Client: Which surface of the target, a protein adenylyltransferase, does this antibody Fv cover?

The target sequence: MKSADEIRKILRECLPEIQKKYGVTSIGIFGSYARGEAAPASDIDIIVEFDKPIGWELVDLADYLESRLHHNVDLVIRRSLHPLIRDTILAEVQYA

The starting design: VH: EVQLVQSGAEVKKPGESLKISCKGSGYTFTVRLIGWVRQMPGKGLEWMGYITPGSGRARYSEKFKVQVTISADKSISTAYLQWSSLKASDTAMYYCARLGDANGLSSYLDVWGQGTLVTVSS VL: DIVMTQTPLSLSVTPGQPASISCRSSQSLVLYKDLNLLHWYLQKPGQSPQLLIYEGSNRFSGVPDRFSGSGSGTDFTLKISRVEAEDVGVYYCMQALRYPPTFGQGTKVEIK

Co-folded model of the target and the binder:
């Protein structure tokens, strides 16, 4: 089971490709992995922001990240966070 | 009011070229993707591809990627579907549609154009 | 490509009676936890399709509450609690999990 620092290192290594291919402007982790509370079966919660509208490339990005992390991911777009939970999630995000 | 207005019906012969248009209004054209859907006479709906209007990048379904060109001119908020050489089998209704956004996932078609009927016959 | 299968292909309904349309996919349409990338459209006679239900169960703006969507994974249902004359047309499900998105064959709903 990877630590938050290990996950962030891998995401940082991915950044040049995902910025170029998908227009990702930021990427980070939140949830149980960010808090150090993850179980082996926990999904890795990942938050992203894009500089352009995205469609099926979101699913392609999720697949790519799963292959690089060797673990299931739950991909969330930052600007789409529900207002009631936005501040809570953003307070725990660890950006790559 | 958000609208997609398509160009008028076309009657063409095999081998002729054609470019049909889809003009968006009532929203910032570049913030949403535009898809194209074919409906052959008496048949169901078929996805053809889409465009990201800001970048001009198109993505096609495998069936259509050799047959059509999808493009956009963001300065006039217009998307296009184009054939270089029409076939009789291209006779169909063609719809443009805007992709919606819920929870950051854009996958459903929330606004549709009125359709452009293309008839190709000798 | 994901194959979408609708049943029935045709449905004749007495006004005021319920209607139910099934849509099955050749693979699961769940993204991650519980997000079903399955949408429903209605094409009324002579009109463009219009969005009814997105993500399995969410009614689109302006859609009457007699329309409801349910299901998860590979099996989805659209229900009309009381069919009205204006509900006539062809109903399509569409999966949007894997590119290209694909439509079911359509279910024609008529009033008898």

Consultant: It covers a helix bearing a tryptophan and several acidic residues, the loop leading into it, and a nearby strand. All structures and outcomes here are model predictions, untested by experiment. Binder residues are marked VH or VL, and numbering runs sequentially along each chain.

Client: VL Y99, in CDR-L3, rests against target W56. What would you expect from VL Y99L?

Consultant: Expect much weaker binding, likely. No reliable bound arrangement emerges. Leucine is hydrophobic but lacks the flat ring that probably suits the tryptophan. The starting design remains our reference, the best so far.

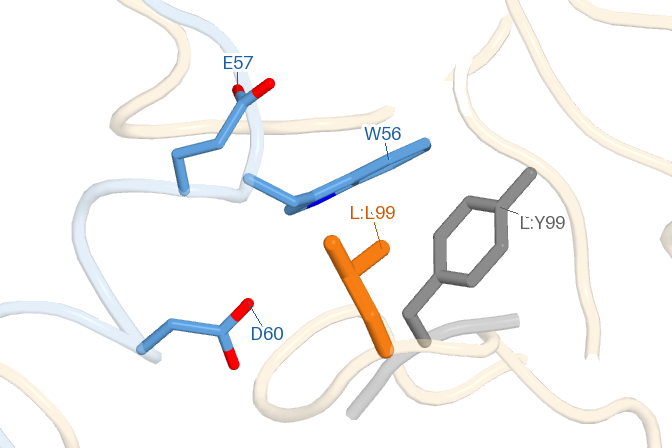
VL Y99L, with the old side chain gray, the new one orange, and target W56, E57 and D60 blue. Throughout, dashed lines are the polar contacts of just the one model drawn; the text follows the consensus of the predictions, so the two can differ.

Client: VH S107 grazes target W56, while VL A96 lies against it and hydrogen-bonds to it through the backbone. Is VH S107I + VL A96Y better, worse or equivalent?

Consultant: A far worse binder, by prediction, with no dependable placement on the target. Enlarging two small residues may crowd W56, though neither mutation can be singled out.

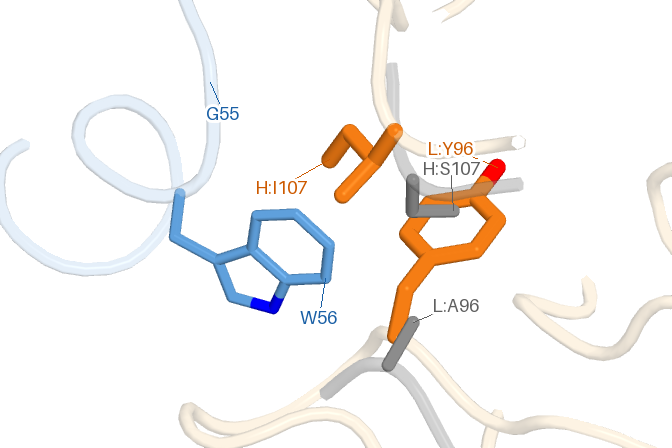
VH S107I + VL A96Y beside target G55 and W56.

Client: VL Y32, in CDR-L1, contacts target D74 and L75 on the strand, and VL Y99 meets target W56. What does VL Y32V + VL Y99Q do to affinity?

Consultant: It sharply lowers predicted affinity, leaving the complex uncertain. Losing both rings plausibly removes support from strand and helix together.

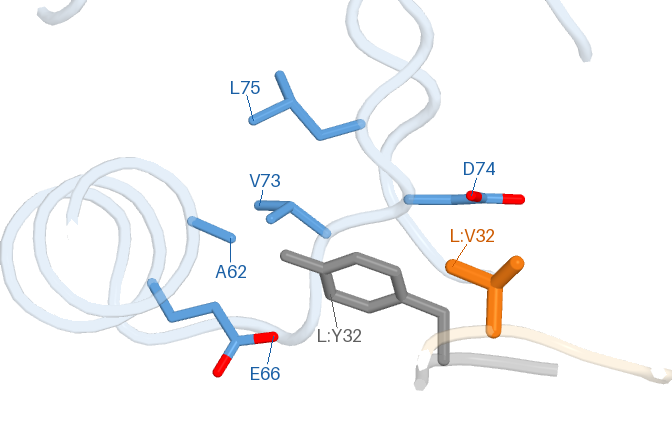
VL Y32V laid onto the reference pose, near target A62, D74 and L75.

Client: VL K33, in CDR-L1, forms a salt bridge with target D74. What would you expect from VL K33E?

Consultant: Expect roughly unchanged binding. The glutamate finds no lasting contact. Perhaps the bridge is worth little in water and the new charge can turn away from the acidic patch. The reference keeps lysine.

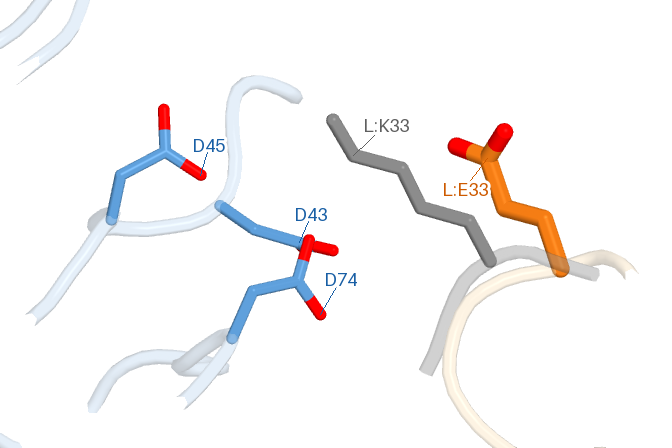
VL K33E with target D43, D45 and D74.

Client: VL P101, in CDR-L3, sits against target W56. Evaluate VL P101F: better, worse or equivalent?

Consultant: Far worse in the prediction, which yields no convincing complex. Phenylalanine may be too bulky here, and proline's rigidity may help shape the loop.

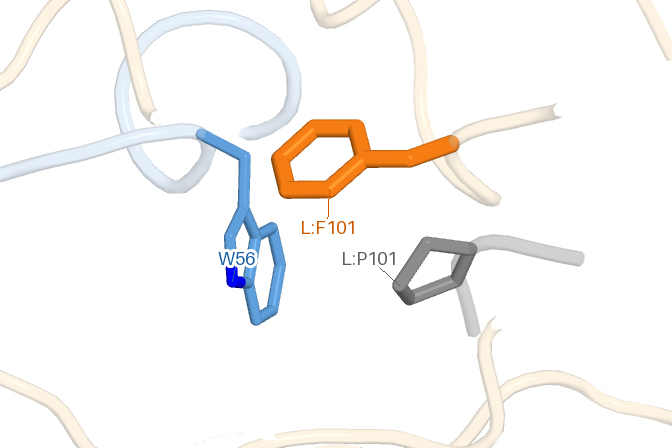
VL P101F next to target W56.

Client: Back to VL Y32, against target D74 and L75. What does VL Y32F do to affinity?

Consultant: It raises predicted affinity. The ring keeps both contacts and adds target A62. Only the hydroxyl is removed, so a wholly nonpolar ring probably settles more comfortably between helix and strand. This design becomes the reference.

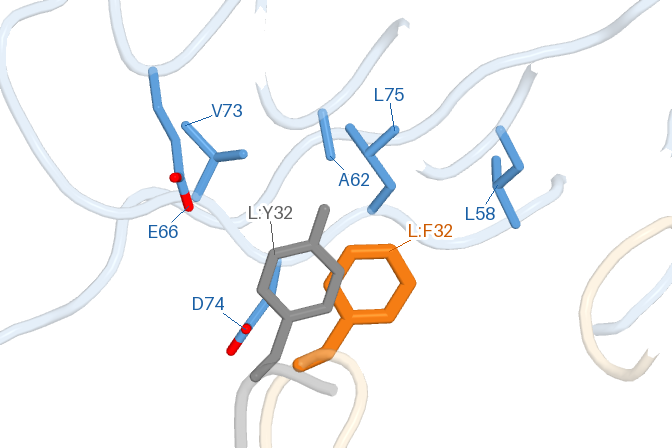
VL Y32F among target L58, A62, D74 and L75.

Client: VH Y50, in CDR-H2, leans on target W56 and hydrogen-bonds to target E57. VL P101 also touches that tryptophan. What would you expect from VH Y50V + VL P101A?

Consultant: Expect much weaker binding. The Fv cannot be placed with confidence. Shrinking both residues may open the pocket that the two chains form around W56.

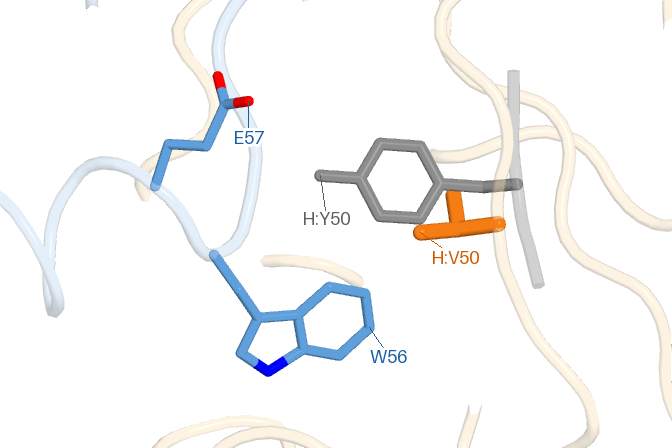
VH Y50V with target W56 and E57.

Client: VH R32, in CDR-H1, brushes target P53, and VL F32 contacts target A62, D74 and L75. How do you rate VH R32I + VL F32S?

Consultant: As a far worse predicted binder. The Fv shifts, the isoleucine just reaches target K52, and the serine has no stable partner. VH L33 loses target P53 and VL A96 loses its hydrogen bond to target W56, although VH R57 escapes the like charge of K52. The missing ring is a plausible cause, but this pair doesn't isolate it.

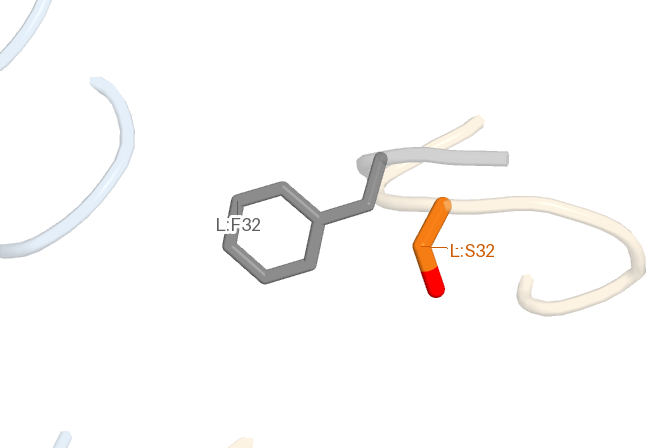
VL F32S, with the reference binder laid onto the new pose and no target residue near enough to draw.

Client: What does VL F32L do to affinity, replacing that same ring against target A62, D74 and L75?

Consultant: It greatly lowers computed affinity. Leucine holds on to D74 alone, which suggests that hydrophobicity is insufficient without the ring's reach.

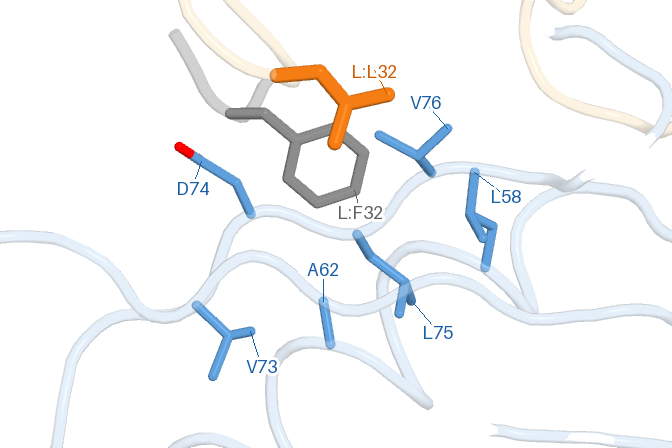
VL F32L with target L58, A62, D74 and L75.

Client: VH T30, in CDR-H1, skims target P53, and VL L31, in CDR-L1, skims target V59. What would you expect from VH T30W + VL L31Y?

Consultant: Expect much weaker binding, probably. The new tryptophan hardly engages P53. The tyrosine meets target L58, while VL F32 trades target L75 for V76. That disturbance may be costly, though either mutation could be responsible for the decline.

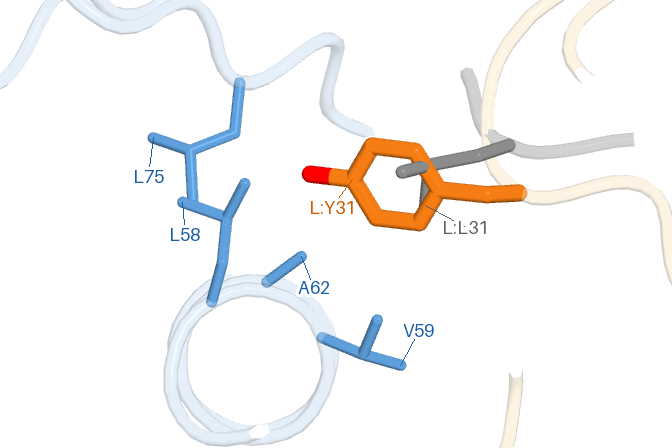
VL L31Y near target L58, V59, A62 and L75.

Client: Evaluate VL F32I, again where the ring spans target A62, D74 and L75.

Consultant: A much worse binder, as modelled. Isoleucine only brushes D74 and L75. Its shorter, branched shape apparently cannot fill the space that a flat ring occupies.

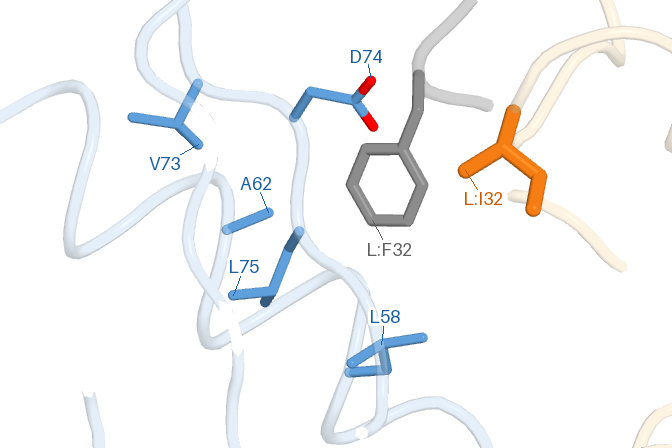
VL F32I beside target L58, A62, D74 and L75.

Client: VH T30 has a glancing contact with target P53, and VL Y99 flanks target W56. What does VH T30L + VL Y99E do to affinity?

Consultant: Predicted affinity falls steeply, and no trustworthy pose results. Glutamate removes a ring from W56 and brings negative charge toward an acidic helix. That could explain it, but the VH mutation may contribute.

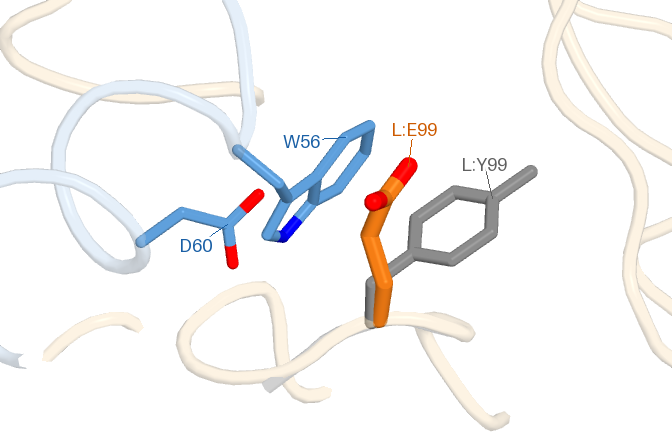
VL Y99E laid onto the reference pose, with target W56 and D60.

Client: VH Y50 and VL Y99 both line target W56, the former also hydrogen-bonding to target E57. What would you expect from VH Y50F + VL Y99H?

Consultant: Expect far weaker binding. Both new rings still touch W56, but the bond to E57 is gone. VH L33 also loses target P53, while VL F32 gains target L58. Rings alone seem insufficient: the missing hydrogen bond, the smaller and more polar histidine, or both may matter.

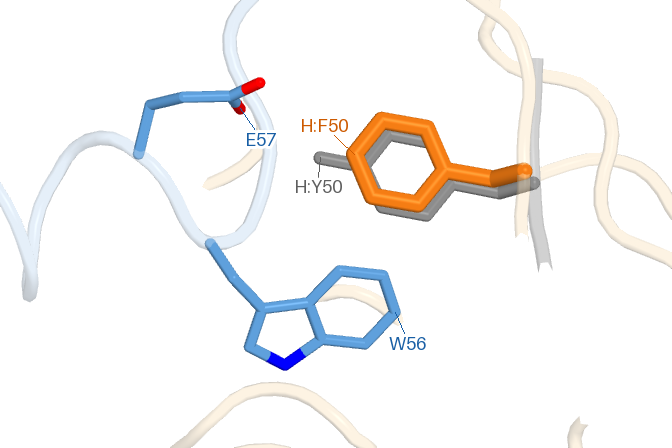
VH Y50F beside target W56 and E57.

Client: VL A96, in CDR-L3, makes its backbone hydrogen bond to target W56. Is VL A96L better, worse or equivalent?

Consultant: Far worse, by prediction, with no credible docking. Leucine offers the same backbone groups, so its extra bulk is the likely problem, consistent with the earlier design carrying tyrosine here.

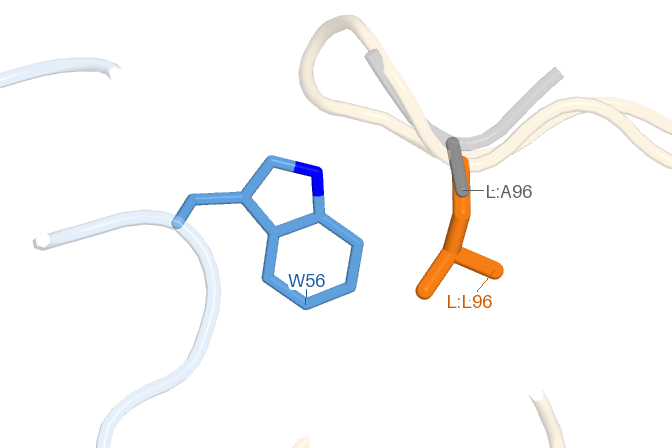
VL A96L next to target W56.

Client: What does VL F32M do to affinity, given the ring's contacts with target A62, D74 and L75?

Consultant: It lowers modelled affinity substantially. Methionine makes only light contact with target D74, L75 and V76. It has length, but a flexible chain is probably a poor substitute for a broad, rigid face.

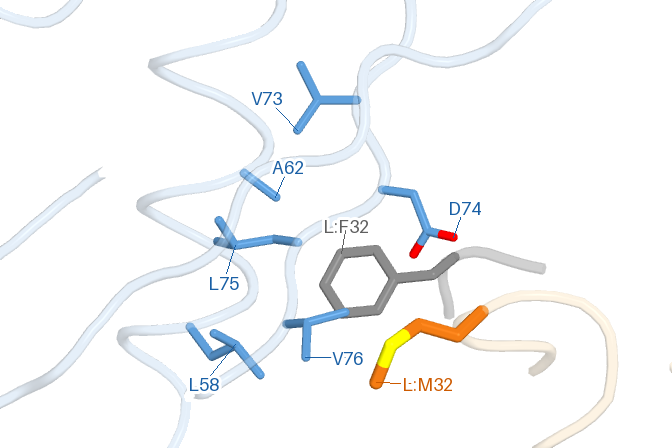
VL F32M among target A62, D74, L75 and V76.

Client: VH Y50 engages target W56 and E57, and VH N103, in CDR-H3, rests on target R79. What would you expect from VH Y50Q + VH N103Q?

Consultant: Expect much weaker binding, likely. VH Q50 hydrogen-bonds to W56 and VH Q103 makes a backbone hydrogen bond with target S80, but the Fv moves and VL A96 loses its bond to W56. The new polar contacts apparently cannot replace the original fit.

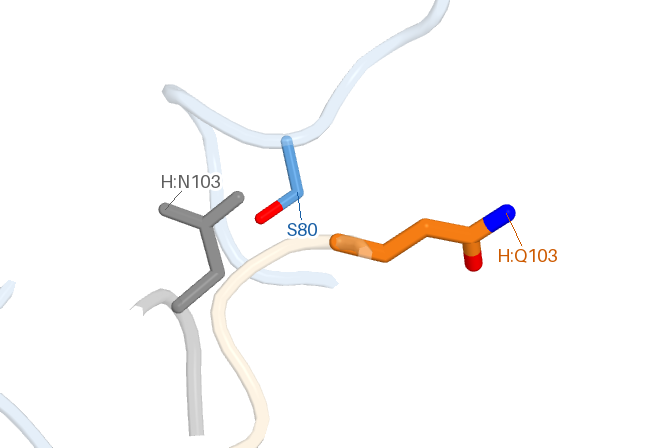
VH N103Q near target S80, with the reference binder laid onto the new pose.

Client: VL L97, in CDR-L3, lightly touches target W56 and V59. How do you rate VL L97P?

Consultant: As a worse predicted binder. Proline keeps those faint contacts, while VL L31 gains target V59 and VL F32 gains target L58. The contacts don't explain the decline; proline may strain the loop's backbone.

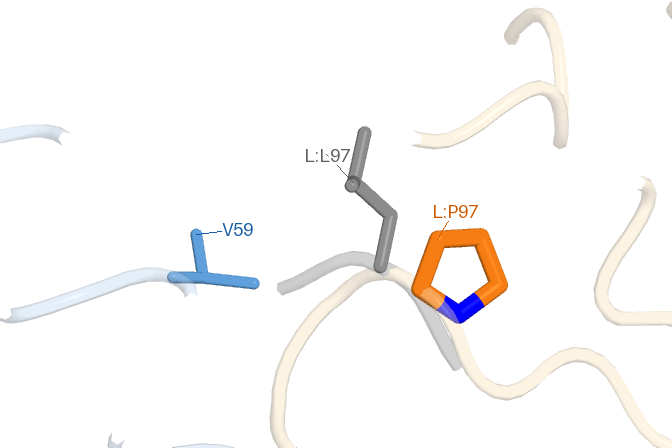
VL L97P beside target V59.

Client: VH L105, in CDR-H3, lies against target L58 and I77, and VL L97 grazes target W56 and V59. What does VH L105Y + VL L97V do to affinity?

Consultant: It raises predicted affinity. The tyrosine keeps L58 and I77 and reaches target I54, while the valine retains the same light contacts. VH S106 gains a backbone-to-backbone hydrogen bond with I54, VH Y50 now packs against target E57, and VL F32 adds L58. The larger ring probably fills this hydrophobic patch better, although neither mutation appears alone. Both enter the reference.

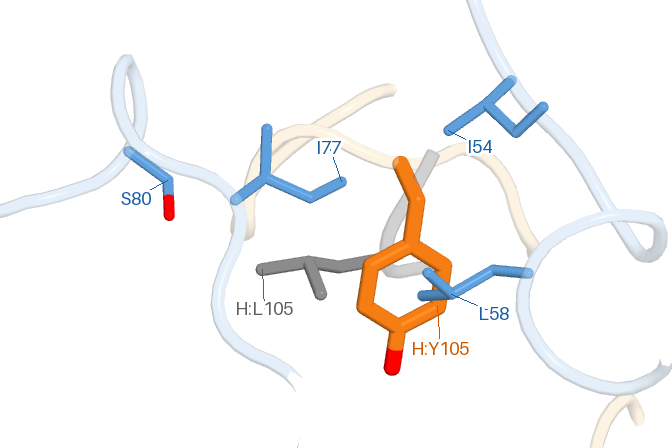
VH L105Y with target I54, L58, I77 and S80.

Client: Which design is best overall?

Consultant: The one carrying VH L105Y + VL Y32F + VL L97V. It is predicted to bind far better than the start, with moderate confidence in its modelled interface.

Its sequence: VH: EVQLVQSGAEVKKPGESLKISCKGSGYTFTVRLIGWVRQMPGKGLEWMGYITPGSGRARYSEKFKVQVTISADKSISTAYLQWSSLKASDTAMYYCARLGDANGYSSYLDVWGQGTLVTVSS VL: DIVMTQTPLSLSVTPGQPASISCRSSQSLVLFKDLNLLHWYLQKPGQSPQLLIYEGSNRFSGVPDRFSGSGSGTDFTLKISRVEAEDVGVYYCMQAVRYPPTFGQGTKVEIK

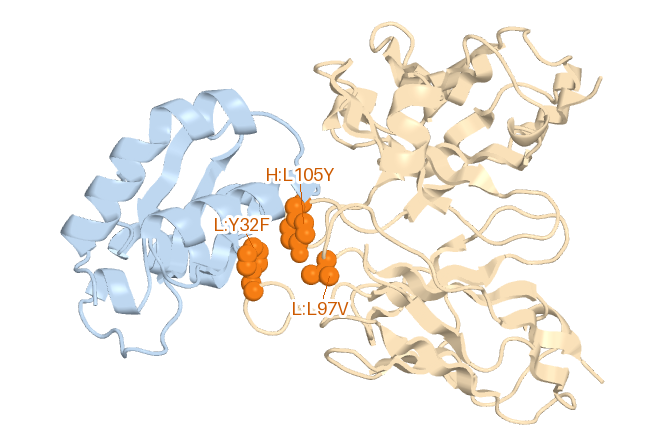
The whole final complex, with the target pale blue, the binder pale orange, and side chains that differ from the start as orange spheres.

Client: So what does this target want from a binder?

Consultant: The predictions favor a closely fitted pocket around target W56, built from VH W47, Y50 and L99 and VL A96, Y99 and P101. Single mutations support keeping a small residue at VL 96, tyrosine at VL 99 and proline at VL 101. Tyrosine also looks preferable at VH 50, where it hydrogen-bonds to target E57, though that evidence comes only from paired mutations.

Beyond the pocket, they favor two aromatic contacts. At VL 32, phenylalanine spans target L58, A62, D74 and L75, outperforming tyrosine and, by a wide margin, leucine, isoleucine and methionine. At VH 105, tyrosine covers target I54, L58 and I77, and is favored in company with valine at VL 97.

Salt bridges surround this core, including VH R59 to target D60 and VL R98 to target D63, but their value is unexamined, and reversing the charge at VL K33 makes little predicted difference. The changes to avoid are those that crowd or hollow out the W56 pocket, remove the ring at VL 32, or put proline at VL 97.